# Antibody mutations against a bacterial monooxygenase

The starting design is an antibody Fv placed against a mostly helical patch of an antibiotic biosynthesis monooxygenase from Acidimicrobiia. All structures and outcomes here are computed, not measured in experiments.

Target: MAESIIVTGVIDIDPDQREAAIAATHTVMEATRAEDGCELYVFSADTADQGRFYVSEQWRDQAAMDAHMASPHLAAFMGAMGEFGVKSASLTKWTGATAEKLM

Starting design: VH: QVQLQESGPGLVKPSQTLSLTCSFSGFSLSTKDIGVGWIRQPSGKGLEWLAHIIYNGKTFYNPSLKSRLTISKDTSKNQVSLKITSVTAADTAVYFCARLKYYELLIEDWGQGTLVTVSS VL: DIQMTQSTSSLSASVGDRVTITCRASQDIMIYLSWYQQKPGKAVKLLIYYASRLQSGVPSRFSGSGSGTDYTLTISSLQQEDFATYFCLQMLFGRLTFGQGTKLEIK

The two are predicted to dock like this:
Amino acid sequence: MAESIIVTGVIDIDPDQREAAIAATHTVMEATRAEDGCELYVFSADTADQGRFYVSEQWRDQAAMDAHMASPHLAAFMGAMGEFGVKSASLTKWTGATAEKLM
Amino acid sequence: QVQLQESGPGLVKPSQTLSLTCSFSGFSLSTKDIGVGWIRQPSGKGLEWLAHIIYNGKTFYNPSLKSRLTISKDTSKNQVSLKITSVTAADTAVYFCARLKYYELLIEDWGQGTLVTVSS
Amino acid sequence: DIQMTQSTSSLSASVGDRVTITCRASQDIMIYLSWYQQKPGKAVKLLIYYASRLQSGVPSRFSGSGSGTDYTLTISSLQQEDFATYFCLQMLFGRLTFGQGTKLEIK
């Protein structure tokens, strides 16, 4: 397995904006999953905390991630997050990991 | 040809309400991704964002000034207006109107600015 | 809120010099930083967006770089018409924050 780049994150928003945020995540997920080098891209809404979302990403290499960072659909999503009353966002990039499939 | 032009009173007395209007052409505020905002610059100082309104009517305000600001749009007239209540000398500045490519996270076009002086 | 800092308020240089202007964000803004040029009597002009992308119509002597919190604008060979104030902007989360500006003065 080639070494991939993993991104994990937590985003907190205004709970009243949960449904609008879910809709925006569908749009950015669809566009991002079509990118060359996108291996995983998913937002998950917390079932108990109405304003909390998790993100999981996997990218083939840094070049694929750099192209994603410059994409119009990611910029549009980052702009739309202002509409959701973002309280905090914490994303972590992990490099140098070796993958081992367990199932 | 995108153009934005600010108009305002020039001189406002302390405690009054400052009203500014941005008239624009070459684009429509009903276009997705588009916003119009207000930025000011006191003499010899940096730029301070005040407020913006986007195509779907949502408004955004600088939190430090929010209680004093009201932004509104008239899409049919291609105008965006800003009111600032209870002005003081600290509100003396050049006021700019700007077209935001909101989902592109940039300002694409600026007006020339209009000077507003708050003085007795 | 995200604060943008341009630590140099003014900078003197000669025509032909390579000039570098810096901007620091108080937290990671990934690459979502833009650079603007302000000249007296002219509309403010977008130069660079997404940290390094050159806006159409901007001379190629302008370039940008950076990611995370640290960003630079470079003019590779200063021209007479480059006398201006330069500032950076971030717009994440619906709030706009500008750097204080760097005034570039030609000797």

Numbering runs sequentially along each chain. In CDR-H3, heavy-chain Tyr103 lies across target Ala76, Gly79 and Ala80, hydrogen-bonding to Glu83 and, backbone to backbone, to Ala76. Heavy-chain Tyr102 bonds to the target's Gly79 backbone, while CDR-H2 rests against Glu83. Heavy-chain Leu105 and light-chain Met30, Tyr32, Leu92 and Phe93 surround target Met78. Each mutant is compared with the template, the best design so far.

Mutant 1. Heavy-chain Leu105Gln with light-chain Tyr32Phe and Arg53Leu is predicted to weaken binding greatly. No reliable pose emerges. In the template, Leu105 and Tyr32 both touch target Met78, and Tyr32 bonds to the Met69 backbone. A polar glutamine beside methionine may be costly, but the mutations cannot be separated.

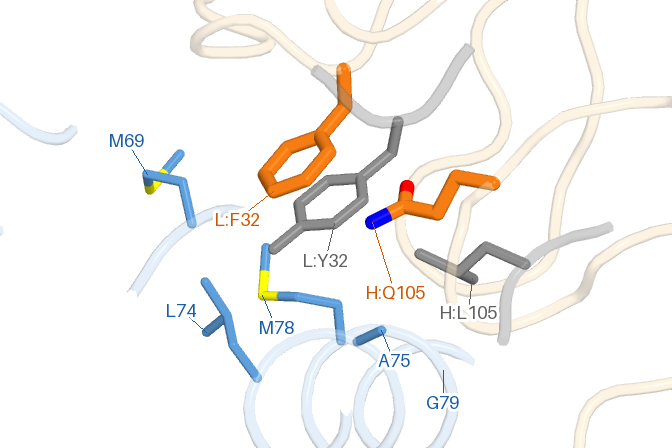
Light-chain Tyr32Phe and heavy-chain Leu105Gln near target Met69, Ala75 and Met78, with old side chains gray, new ones orange and target residues blue. In every panel, a dashed line is a polar contact in that particular model; the text goes by what most predictions agree on, which may be fewer bonds.

Mutant 2. With heavy-chain Phe60Tyr and Tyr102His plus light-chain Gly94Arg, predicted affinity falls sharply. The Fv cannot be placed with confidence. All three positions originally face the target's Gly79 to Glu83 stretch, where a shorter ring at 102 might miss its backbone partner or arginine might crowd Gly82.

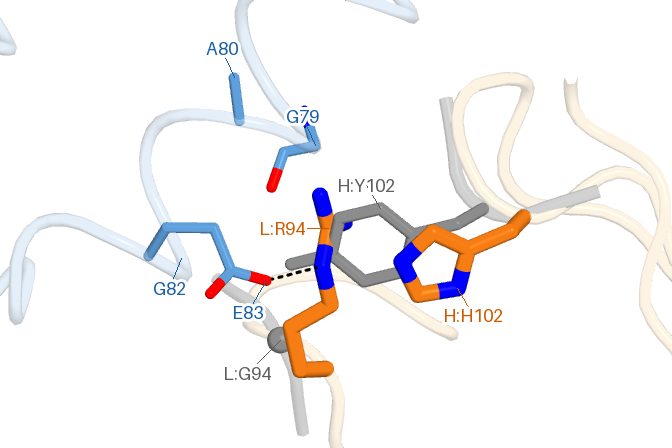
Light-chain Gly94Arg and heavy-chain Tyr102His near target Gly79, Gly82 and Glu83.

Mutant 3. Heavy-chain Tyr102Leu and Leu105Tyr with light-chain Phe93Tyr leave predicted affinity about the same. Leu102 cannot keep the side-chain bond to target Gly79, but both new tyrosines preserve their predecessors' hydrophobic contacts. The pose shifts: CDR-H2 loses contacts at target Gly82 and Glu83, while heavy-chain Tyr103 gains Pro72 and Ala75. These changes may offset each other, and the template stays.

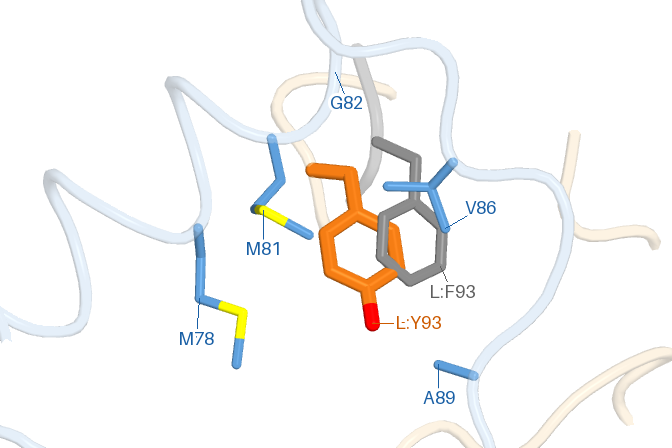
Light-chain Phe93Tyr near target Met78, Met81 and Val86.

Mutant 4. Heavy-chain Tyr103Trp with light-chain Tyr32Phe and Phe93Leu is predicted to destabilize the complex severely. The pose becomes uncertain. Tryptophan lacks the hydroxyl that can bond to target Glu83, and leucine offers less surface than Phe93 to Met78, Met81 and Val86. Either could contribute.

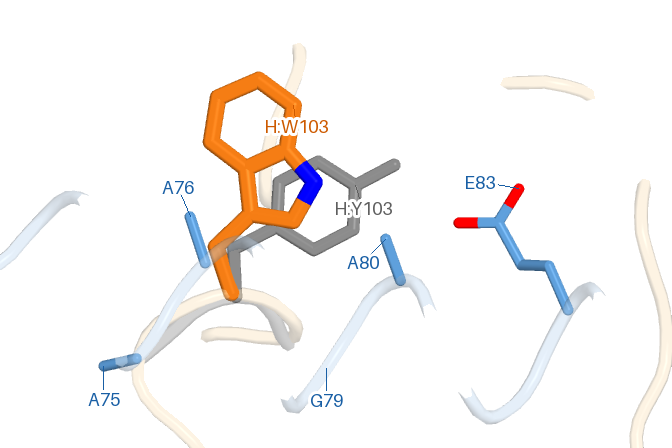
Heavy-chain Tyr103Trp, overlaid on the template pose, near target Ala76, Gly79 and Glu83.

Mutant 5. Heavy-chain Tyr103Arg and Leu105Val together with light-chain Ile31Asn bring a steep fall in predicted affinity. No dependable arrangement is found. Arginine could in principle pair with target Glu83, but may cover the alanines and Gly79 less well than a ring. The other mutations reduce hydrophobic surface facing target Met78, Met69 and Ala70.

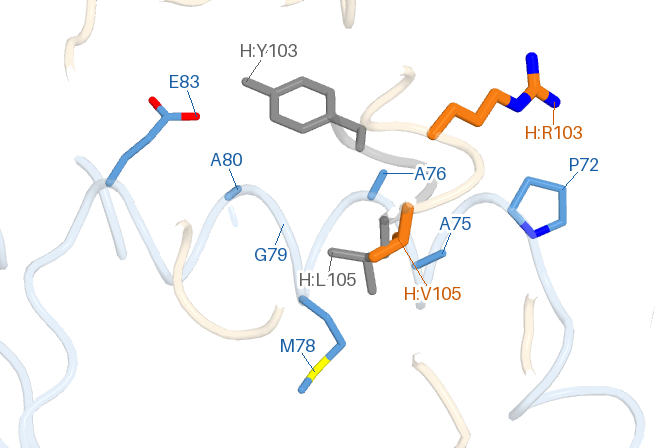
Heavy-chain Tyr103Arg and Leu105Val, overlaid on the template pose, near target Ala76, Met78 and Glu83.

Mutant 6. Combining heavy-chain Tyr102Phe and Tyr103Val with light-chain Leu92Tyr is predicted to weaken binding greatly. The binding geometry is unresolved. Both hydroxyls directed at target Gly79 and Glu83 disappear, and a larger residue faces Met78. Since mutant 3 tolerates losing the Tyr102 bond, positions 103 and 92 are likelier causes.

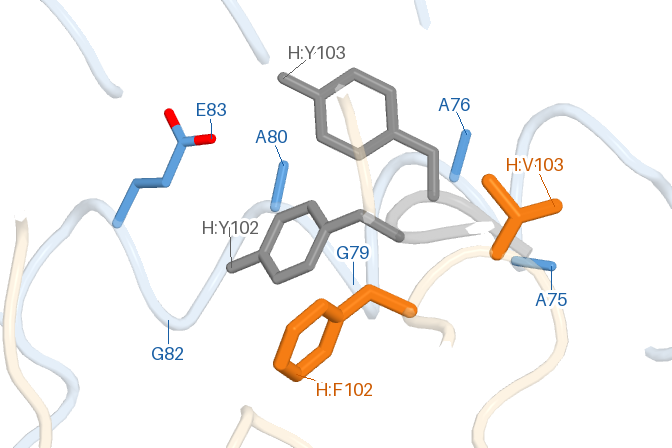
Heavy-chain Tyr103Val and Tyr102Phe near target Ala76, Gly79 and Glu83.

Mutant 7. Light-chain Arg53Lys alone leaves predicted binding essentially unchanged. The CDR-L2 arginine only grazes target Ala70, and lysine makes no consistent contact. With the charge preserved and little contact to lose, the template stands.

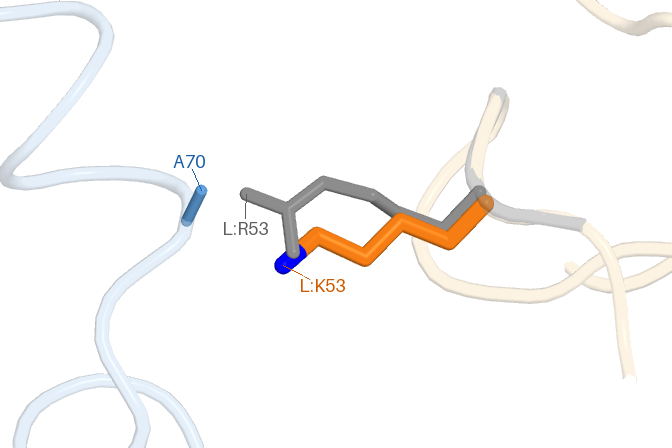
Light-chain Arg53Lys near target Ala70.

Mutant 8. Light-chain Tyr32His, Leu92Arg and Gly94Val are predicted to destabilize the complex markedly. No trustworthy pose is obtained. Two hydrophobic neighbors of target Met78 become polar or charged, which plausibly suits methionine poorly, and valine adds branching near Gly82.

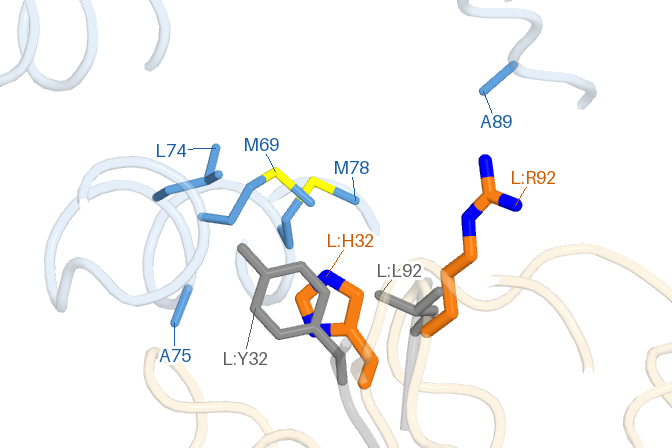
Light-chain Tyr32His and Leu92Arg, overlaid on the template pose, near target Met69, Ala75 and Met78.

Mutant 9. With light-chain Gly94Asp alone, predicted affinity rises. Glycine in this CDR-L3 position merely brushes target Gly82, whereas aspartate sits against it and hydrogen-bonds to its backbone. A target glycine leaves its backbone accessible, which probably suits a short polar partner. Heavy-chain Lys58 also bonds to that backbone, heavy-chain Tyr102 switches from Gly79 to Glu83, and light-chain Phe93 reaches Ala89. This mutant becomes the template.

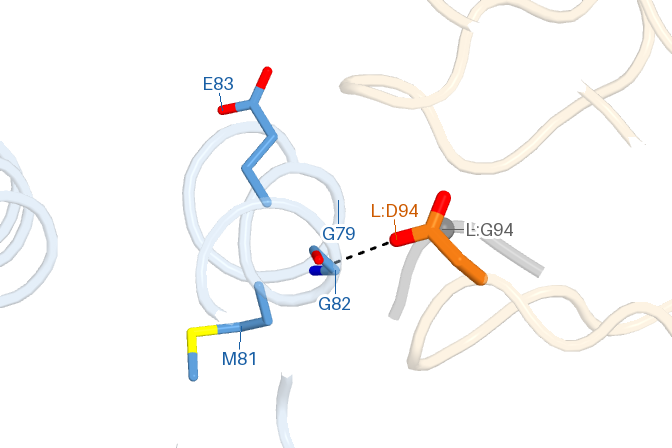
Light-chain Gly94Asp near target Met81, Gly82 and Glu83.

Mutant 10. Heavy-chain Tyr55Asn with light-chain Tyr50Asp and Asp94Tyr sharply lowers predicted affinity. The Fv has no well-defined placement. The aspartate that bonds to target Gly82 is gone, and a charge replaces the ring against Ala75. Both may matter more than Tyr55, which only skims Glu83.

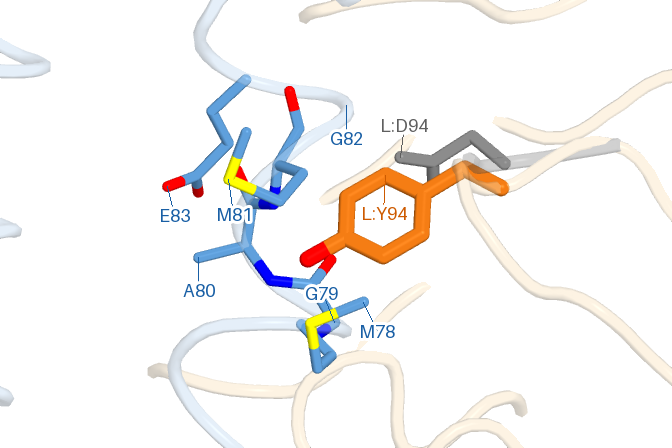
Light-chain Asp94Tyr, overlaid on the template pose, near target Met81, Gly82 and Glu83.

Mutant 11. Heavy-chain Lys32Glu and Tyr102Arg with light-chain Tyr32Phe are predicted to strengthen binding. Arg102 turns a hydrogen bond with target Glu83 into a salt bridge and also bonds to the Gly79 backbone, a plausible source of the gain. Phe32 gives up the Met69 bond but keeps Ala75 and Met78 and adds Leu74. Glu32 makes only a marginal contact with Glu83. Tyr32Phe also appears in mutants 1 and 4, so its companions or the template evidently matter. All three mutations carry forward.

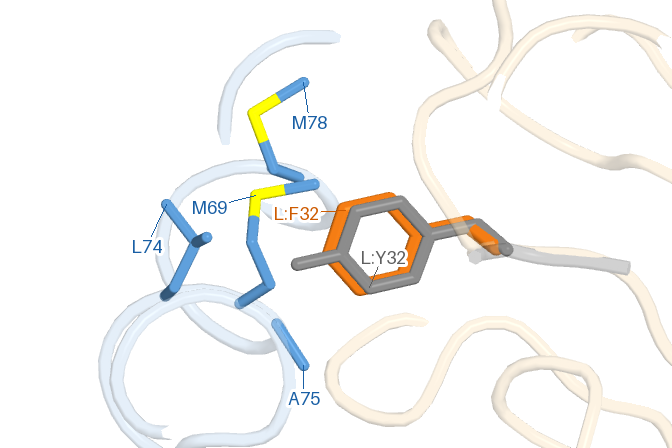
Light-chain Tyr32Phe near target Met69, Leu74, Ala75 and Met78.

Mutant 12. Light-chain Met30Leu, Ile31Arg and Arg53Lys are predicted to stabilize the complex. Leu30 keeps target Met69 but releases Met78, and Arg31 loses isoleucine's contacts with Met69 and Ala70. Lys53 now bonds to the Ala70 backbone, while light-chain Tyr50 leaves Ala75 to bond to the Met69 backbone. These bonds may outweigh the lost packing. Arg53Lys is neutral in mutant 7, so any benefit from it seems to depend on its surroundings. All three enter the template.

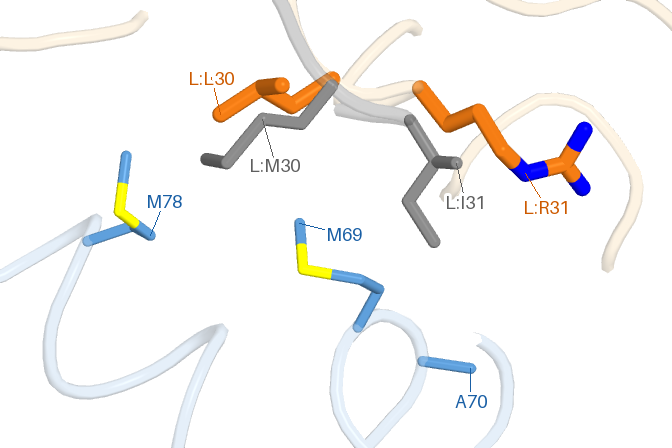
Light-chain Met30Leu and Ile31Arg near target Met69, Ala70 and Met78.

Mutant 13. Heavy-chain Leu105Phe alone is predicted to weaken binding. Leucine touches target Ala75 and Gly79; phenylalanine touches Met78 and Gly79. Heavy-chain Tyr103 loses both hydrogen bonds, and light-chain Lys53 loses its bond to Ala70. The ring may unsettle this particular pose, although tyrosine is tolerated here in the shifted pose of mutant 3.

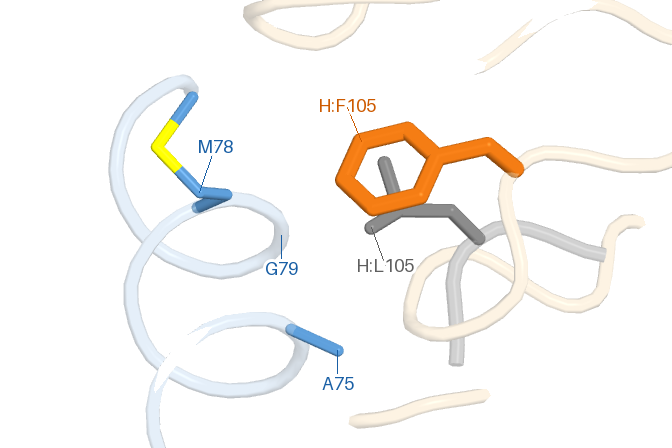
Heavy-chain Leu105Phe near target Ala75, Met78 and Gly79.

Mutant 14. For heavy-chain Phe60Arg and Tyr103Ile with light-chain Phe93Leu, predicted affinity drops steeply. No credible pose results. Three rings are removed, from beside target Glu83, over Ala76 to Ala80, and against Met81 and Val86. Any attraction between Arg60 and Glu83 apparently fails to compensate.

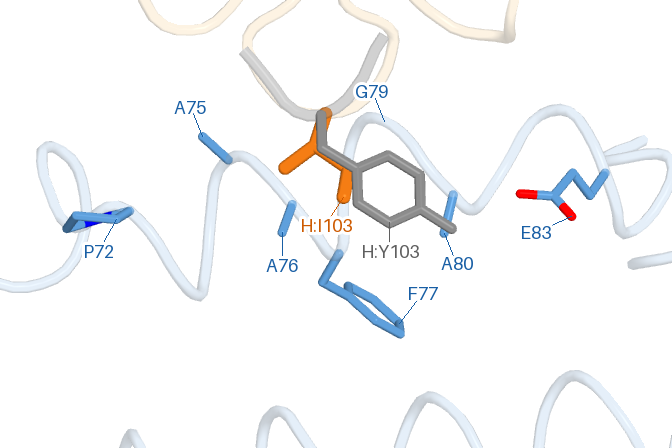
Heavy-chain Tyr103Ile, overlaid on the template pose, near target Ala76, Gly79 and Glu83.

Mutant 15. Heavy-chain Arg102His with light-chain Phe32Tyr and Asp94Gly is predicted to weaken binding substantially. Histidine hydrogen-bonds to target Gly79 and Glu83, but the salt bridge disappears. Gly94 scarcely reaches Gly82, and Tyr32 keeps Ala75 and Met78 without regaining its Met69 bond. Light-chain Lys53 also releases Ala70. The loss is probably shared among these changes.

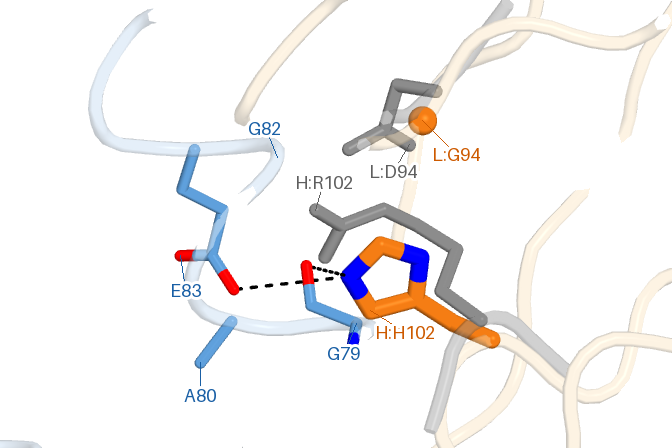
Heavy-chain Arg102His and light-chain Asp94Gly near target Gly79, Gly82 and Glu83.

Mutant 16. Light-chain Phe32Tyr, Lys53Thr and Asp94Gly are predicted to destabilize the complex greatly. Threonine loses the bond to target Ala70, glycine makes little contact with Gly82, and heavy-chain Tyr103 loses both hydrogen bonds. Tyr32 touches the same residues as Phe32, so its own contacts explain nothing. The two reversions shared with mutant 15 are suspects, though neither is isolated here.

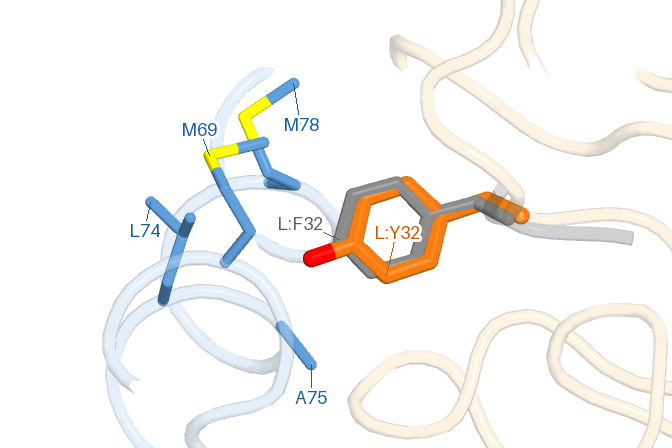
Light-chain Phe32Tyr near target Met69, Ala75 and Met78.

The best design is mutant 12, with a confidently modelled interface and much stronger predicted binding than the start. It carries heavy-chain Lys32Glu and Tyr102Arg, and light-chain Met30Leu, Ile31Arg, Tyr32Phe, Arg53Lys and Gly94Asp.

Final design: VH: QVQLQESGPGLVKPSQTLSLTCSFSGFSLSTEDIGVGWIRQPSGKGLEWLAHIIYNGKTFYNPSLKSRLTISKDTSKNQVSLKITSVTAADTAVYFCARLKRYELLIEDWGQGTLVTVSS VL: DIQMTQSTSSLSASVGDRVTITCRASQDILRFLSWYQQKPGKAVKLLIYYASKLQSGVPSRFSGSGSGTDYTLTISSLQQEDFATYFCLQMLFDRLTFGQGTKLEIK

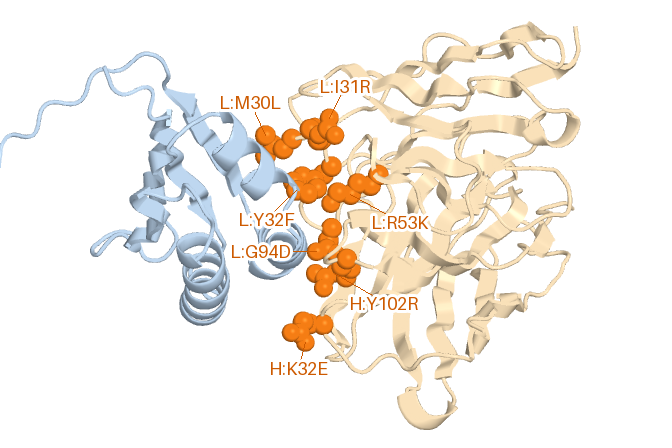
The whole final complex, with the target pale blue, the binder pale orange and side chains that differ from the start as orange spheres.

The predictions favor a binder that covers this helical patch with hydrophobic side chains and hydrogen-bonds to its exposed backbone. In the heavy chain, they favor tyrosine at 103 over target Ala76 to Ala80, arginine at 102 pairing with Glu83, and leucine rather than phenylalanine at 105. In the light chain, they favor aspartate at 94 beside target Gly82, phenylalanine at 32 against Ala75 and Met78, and an aromatic ring at 93 against Met81 and Val86. Light-chain Tyr50 and Lys53 supply hydrogen-bond donors for the target's Met69 and Ala70 backbone.

They argue against replacing heavy-chain Tyr103, placing polar groups around target Met78, or using glycine or a bulky residue at light-chain 94. Only light-chain Gly94Asp and heavy-chain Leu105Phe show an effect in isolation, so the other preferences remain inferences from combined mutations.